The target is a CBS-domain-containing protein from Methanopyri: MRAEMWATKEYPRVKPEDSLEQAVRELTRYSEYTAVVVNGSDRLVGLVTSNDIARGLTAGAETVEEVCRSPESISPSDPITKAVEILTDSDLTLVPLEEDMRVVGVVTLRTVVELMSNLYDTPARDLLEKIHENVPGISWDEFIEAATMVFNRELNRDLTPEEFERKISDRTFGYVLWLMGGLENLFIYLFRLGEAVVARKVAKRRRELRGM

The starting minibinder is: DYKDLFRRFFSQFFSSGAGGDRVLRELFFEILELLVIAFILEINIEVYEDFDDDPEIRRELREAREKYDRADRELDEALREFDREVERYRRRR

Structure prediction before any mutation:
Amino acid sequence: MRAEMWATKEYPRVKPEDSLEQAVRELTRYSEYTAVVVNGSDRLVGLVTSNDIARGLTAGAETVEEVCRSPESISPSDPITKAVEILTDSDLTLVPLEEDMRVVGVVTLRTVVELMSNLYDTPARDLLEKIHENVPGISWDEFIEAATMVFNRELNRDLTPEEFERKISDRTFGYVLWLMGGLENLFIYLFRLGEAVVARKVAKRRRELRGM
Amino acid sequence: DYKDLFRRFFSQFFSSGAGGDRVLRELFFEILELLVIAFILEINIEVYEDFDDDPEIRRELREAREKYDRADRELDEALREFDREVERYRRRR
């Protein structure tokens, strides 16, 4: 799912030369805790949070540029899960979408919470268990090894099978969708998992026939 | 093709606004499970037909075909039920 499908154009915008008081007013107007810092050409030059402003005020700072942080953005065509990663790994409450050096919208934490709360609340393990139950001739441990290998390869991760099994056991399906980079990537993963499982079964059977 | 069926179903689910309704979410995940199961069984059947001279593989292939036919039928039924529930949901709004 493309991030632009979930973006809003109603968000706090401030300039580097704006006072910290002006920035607080913009945050309050939108009921937000992160503002986008843009210059006179409407180019993204930074982000500023309520905490950044509070620290600046205690240090005697007067303007947004004195307290703002380096910009962080995604492409409108990026999967929504890139925005989710930034929001969960930081204290930002929105992520700007940048195209041609301009902010075209933002994805808010509010929207991400809505997406997660609307997903089916079932452990991701339950899906993999149901698939495994329908594929004869492979043990759960062998199936999880294949699932981990495909996950690591497709998503550029380095999990052990034990780490992977723990992640899918302690997480809802919505959280796994977030890790996979969206529904399309999840389906690509599941289809490639199916191919990998069958390939492993064939290789194992060929070795057994030759060894006997 | 189950990948094409998925892409059409996915588009329908999100364009309908169905993610806000519990019954439609439950049907969505049921259909997802059935799609993946049917796809994996189809690949399993297709690849194993090349090894049909092994008695153990013949038994597994027969089991996979029975499970495939059931999953494919259940998928068709779930897709029809989803369409009916979307219409009921829209009429309540």

None of these binders has been made or tested, and all structures and binding effects are computed predictions.

What does I40V/L41I do to the starting design? In the binder's second helix, I40 packs against target V135 and G194, while L41 only grazes target N134. The modelled interaction gets weaker. The variant has no reliable pose, so its contacts cannot be read. Valine may be too short to fill the space at 40, though L41I could also contribute.

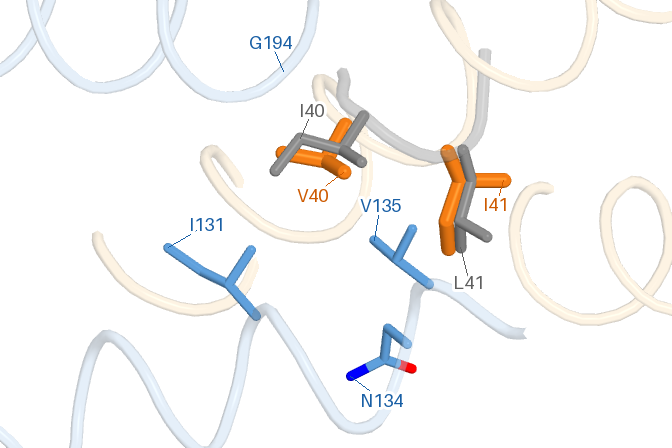
I40V/L41I near target I131, N134, V135 and G194, with old side chains in gray, new ones in orange and target residues in blue. In every panel, a dashed line is a polar contact in that particular model; a bond that most other predictions lack is treated as absent in the text.

How does the starting design respond to I37N/E56S? Binder I37 rests on target I131 and N134, and E56, in the third helix, forms a salt bridge with target R205. The pair is expected to reduce affinity. Again the binder cannot be placed with confidence, plausibly because it gives up both a hydrophobic contact and a charge pair.

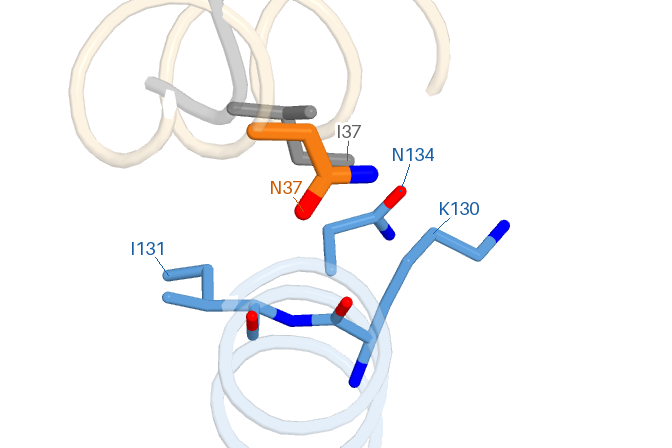
I37N laid onto the earlier design's pose, with target K130, I131 and N134.

What about F39Y/N44L, both in the second helix? Binder F39 lies against target F191, and N44 hydrogen-bonds to target K201. Computed binding goes up sharply, and this variant becomes the running best. Y39 keeps the F191 contact and adds a hydrogen bond to target E195, while L44 packs against target P136, V198 and K201. Tyrosine seems suited to a spot where a ring and a carboxylate sit together, and leucine to a largely nonpolar patch, but their shares of the gain are not separated.

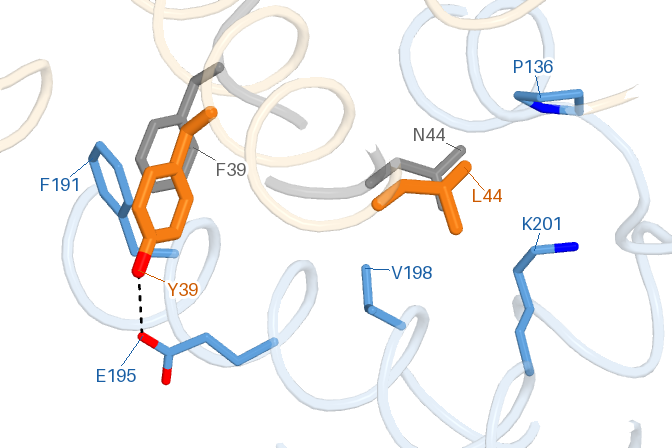
N44L and F39Y with target P136, F191, E195, V198 and K201.

What happens when Y39I/E63A is made in the new running best? Binder Y39 engages target F191 and E195, and E63, in the third helix, leans on target P136. The modelled interface deteriorates badly, and no dependable pose emerges. Isoleucine has neither tyrosine's ring nor its hydroxyl, a likely cost, although shortening E63 may matter too.

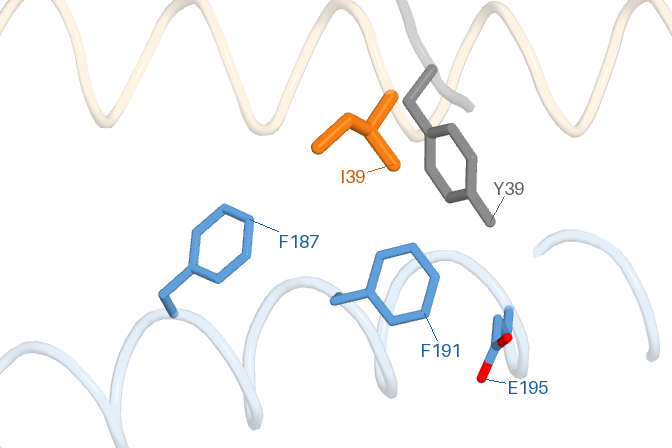
Y39I with target F187, F191 and E195.

How does L44E/I57Q fare? Binder L44 covers target P136, V198 and K201, while I57, in the third helix, lies along target R205. This variant is predicted to bind much more weakly. E44 makes a salt bridge with K201 but leaves P136 and V198, Q57 hardly reaches R205, and binder Y48 loses its hydrogen bond to K201. An exposed charge pair is probably poor compensation for the lost nonpolar packing.

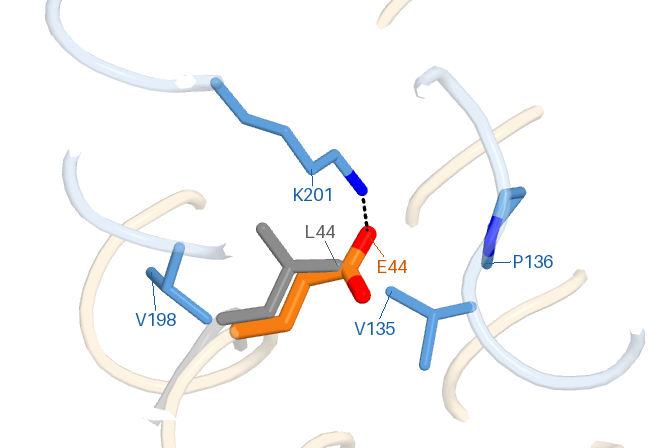
L44E with target V135, P136, V198 and K201.

What follows from L35F/I37M in the second helix? Binder L35 just brushes target F187, and I37 sits against target I131 and N134. Computed binding goes down steeply. F35 finds no lasting partner, M37 keeps only N134, and binder L44 and E60 both come away from target P136. Flexible methionine may fill the space beside I131 less well than branched isoleucine.

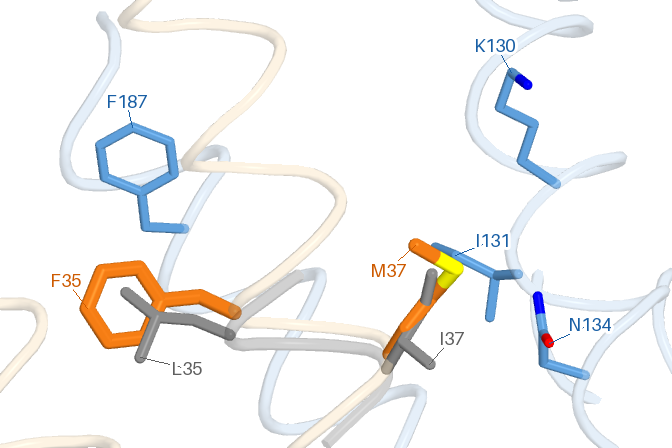
I37M and L35F with target K130, I131, N134 and F187.

What is the effect of two phenylalanines, I37F/L41F? Binder I37 contacts target I131 and N134, while L41 is only marginally in touch with target N134 and P136. The modelled interaction gets far weaker. F37 meets target K130 and I131, and F41 meets N134, but binder I40 loses target V135 and L44 loses target P136 and V198. The bulky rings may prop the helix away from the surface.

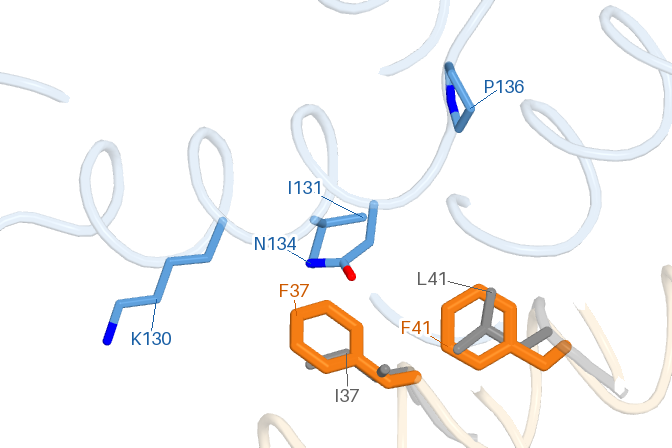
I37F/L41F with target K130, I131, N134 and P136.

Where does the conservative pair E33D/V36I lead? In the second helix, E33 packs on target L127 and forms a salt bridge with target K130, and V36 nestles among target I131, F187 and L190. These mutations are expected to reduce affinity. D33 retains the salt bridge but no longer reaches L127, I36 trades F187 for target F191, and binder I40 slips off target V135. Side-chain length appears to matter here even when chemical character is preserved.

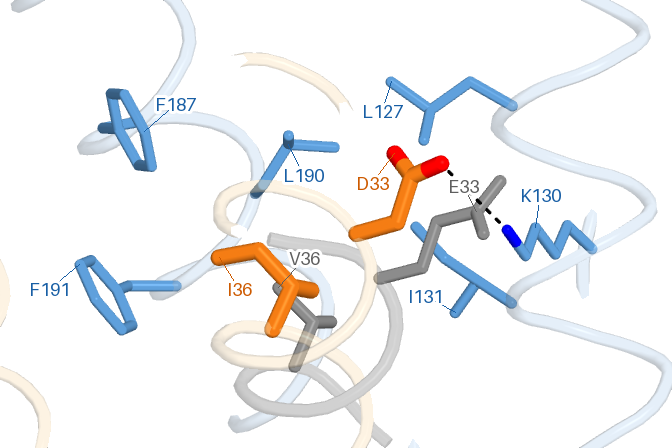
V36I and E33D with target L127, K130, I131, F187, L190 and F191.

What does Y39I/L44M bring? Binder Y39 packs on target F191 and hydrogen-bonds to target E195, while L44 spans target P136, V198 and K201. The modelled interface deteriorates greatly. I39 touches target F187 and F191 but cannot hydrogen-bond to E195, M44 misses V198, and binder K3 loses its salt bridge to E195. Being hydrophobic is apparently not enough for this pair of positions.

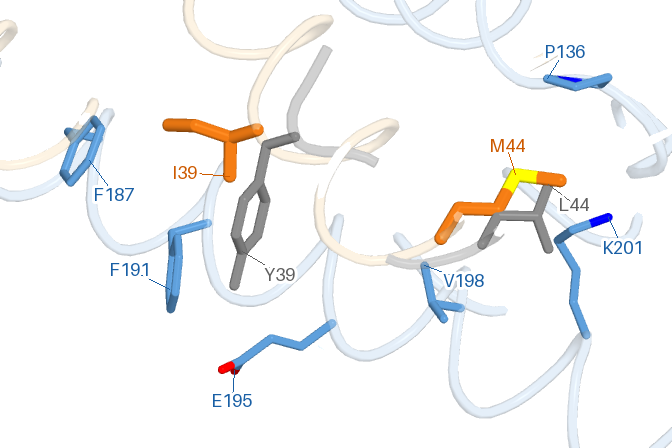
L44M and Y39I with target P136, F187, F191, E195, V198 and K201.

And how does Y39M/I43N compare with the running best? Binder Y39 bridges target F191 and E195, and I43, a helical turn along, packs against target V198. The variant is predicted to bind more weakly. M39 holds on to F191 alone, N43 scarcely meets V198, and the salt bridge from binder K3 to E195 disappears again. Losing the links to E195 and putting a polar amide beside a valine could each contribute.

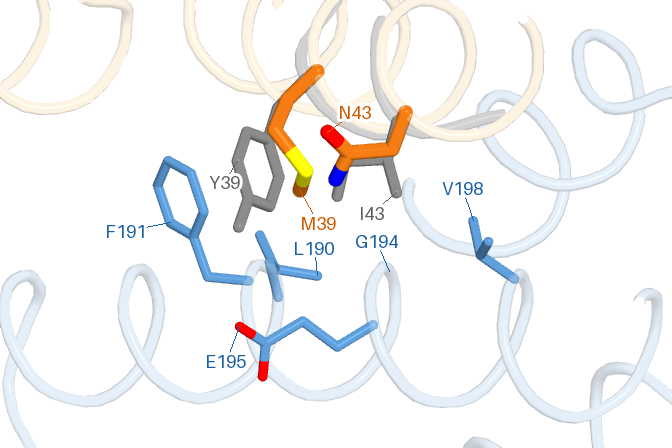
Y39M/I43N with target L190, F191, G194, E195 and V198.

What comes of F6L/I40E? F6, in the binder's first helix, rests on target F187, and I40 lies against target V135 and G194. Computed binding goes down a long way, with no trustworthy pose to inspect. A carboxylate at 40 would face a valine and a glycine, which offer nothing to balance its charge. That is a likely cause, but the loss of the F6 ring cannot be ruled out.

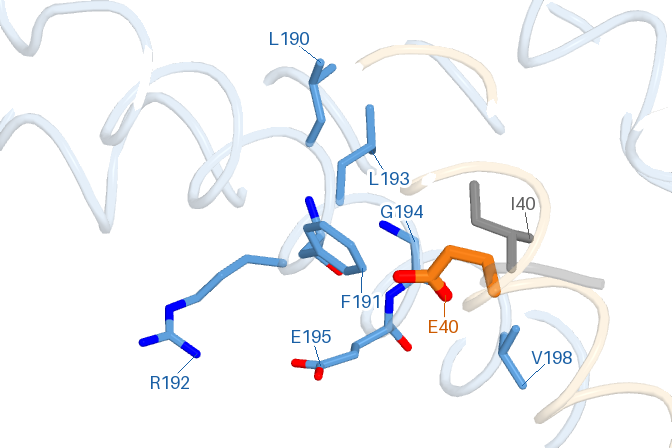
I40E laid onto the earlier design's pose, with target L190, F191, G194, E195 and V198 among the residues drawn.

How does the design take F6M/I37F? Binder F6 contacts target F187, and I37 contacts target I131 and N134. The modelled interaction gets much weaker. The binder shifts, with M6 on target L183 and F187 and F37 on target K130 and N134, while binder V36 leaves I131 and L44 leaves target V198. Both variants carrying F37 disturb nearby packing, which suggests the ring fits poorly, though neither tests it alone.

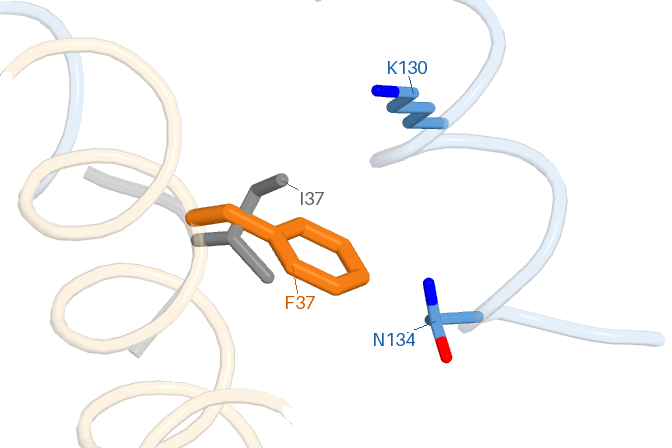
I37F with target K130 and N134, the old binder laid onto the new pose.

What does K3I/V47I change? K3, in the first helix, lies on target F191 and forms a salt bridge with target E195, while V47, in the second, touches target V198 and V202. The combination is expected to reduce affinity. I3 keeps F191 but has no charge to offer E195, I47 retains only V202, and binder F51 loses its own contact with V202. The missing salt bridge, crowding by the larger isoleucine at 47, or both may be responsible.

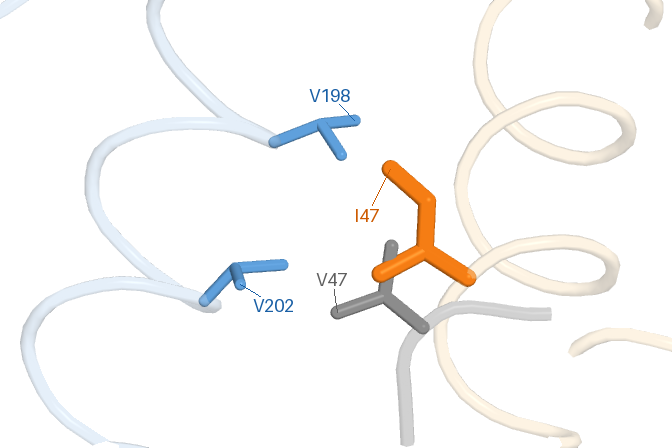
V47I with target V198 and V202.

What about F14K/G20R? F14, in the binder's first helix, packs against target M1 and M5, and G20, in the following loop, makes only glancing contact with target W6. The modelled interface improves, making this variant the running best. K14 forms a salt bridge with target E184, R20 has no consistent partner, and binder F29 moves from target L119 to W178. Pairing lysine with the acidic E184 may explain the gain, but the effect of R20 is not isolated.

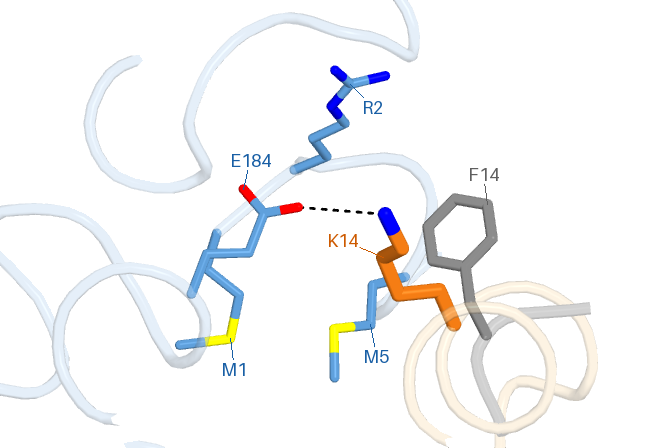
F14K with target M1, R2, M5 and E184.

How does G19Y/L32G play out on that background? Binder G19, in the same loop, has no regular contact with the target, whereas L32, in the second helix, packs against target L186, F187 and L190. This variant is predicted to bind more tightly and takes over as the running best. Y19 packs on target M5 and W6 and hydrogen-bonds to the M5 backbone. G32 keeps only a faint contact with F187, while binder F29 regains target L119 and R22 reaches target N118. The new tyrosine anchor may outweigh the lost leucine packing, so the result does not show that glycine itself helps.

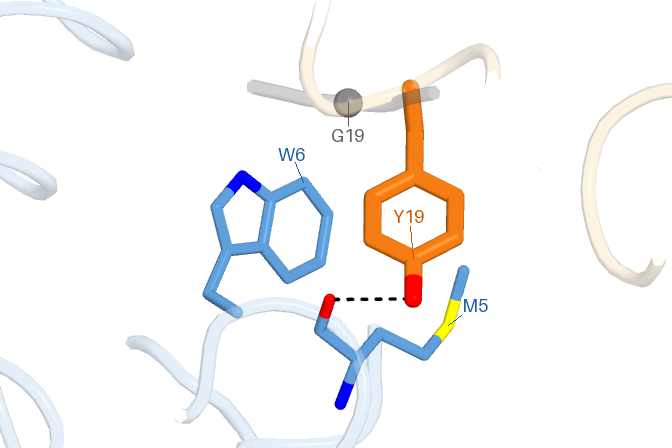
G19Y with target M5 and W6.

What does I43L/D69E do? Binder I43 lies against target E195 and V198, and D69, in the third helix, has no persistent target contact. Computed binding stays about the same, and the running best is kept. L43 touches the same residues, and E69 also stays clear of the target. Position 43 seems to accept either branched hydrophobic side chain.

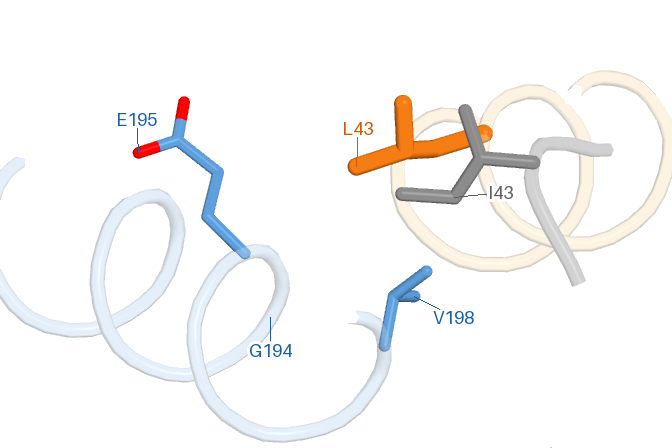
I43L with target G194, E195 and V198.

The best design overall carries F14K/G19Y/G20R/L32G/F39Y/N44L, has a confidently modelled interface and is predicted to bind much more tightly than the start. Its sequence is: DYKDLFRRFFSQFKSSGAYRDRVLRELFFEIGELLVIAYILEILIEVYEDFDDDPEIRRELREAREKYDRADRELDEALREFDREVERYRRRR

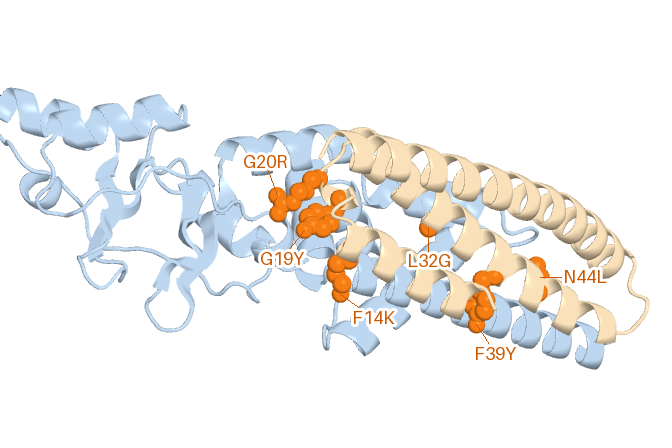
The whole final complex, with the target in pale blue, the binder in pale orange and the side chains that differ from the start as orange spheres.

Against this target, the predictions favor a second helix with closely fitted nonpolar side chains, although every mutation was tested with a partner and single-position preferences are inferred. Binder V36 sits among target I131, F187, L190 and F191, I37 on I131 and N134, and I40 on V135 and G194. Position 43 takes isoleucine or leucine beside target V198, and 44 does best as leucine across target P136, V198 and K201. At 39 the preference is tyrosine, with its ring on target F191 and a hydrogen bond to E195. Binder F6, F28 and F29 add aromatic packing on target F187.

Around this core, the favored designs pair binder K3 with target E195, E33 with K130, E56 with R205 and E60 with K201. The binder's first loop offers a further foothold, with Y19 on target M5 and W6 and, in the final model, R20 hydrogen-bonded to the backbone of target M5 and A7. Binder K14 ends up against target M5, so its salt bridge to E184 is a less certain feature.

The predictions argue against asparagine, methionine or phenylalanine at binder position 37, a shorter or charged side chain at 40, an aliphatic one at 39, and polar residues at 43 or 44. They also warn against trading fitted packing for a salt bridge, or assuming that a larger hydrophobic residue will fit better.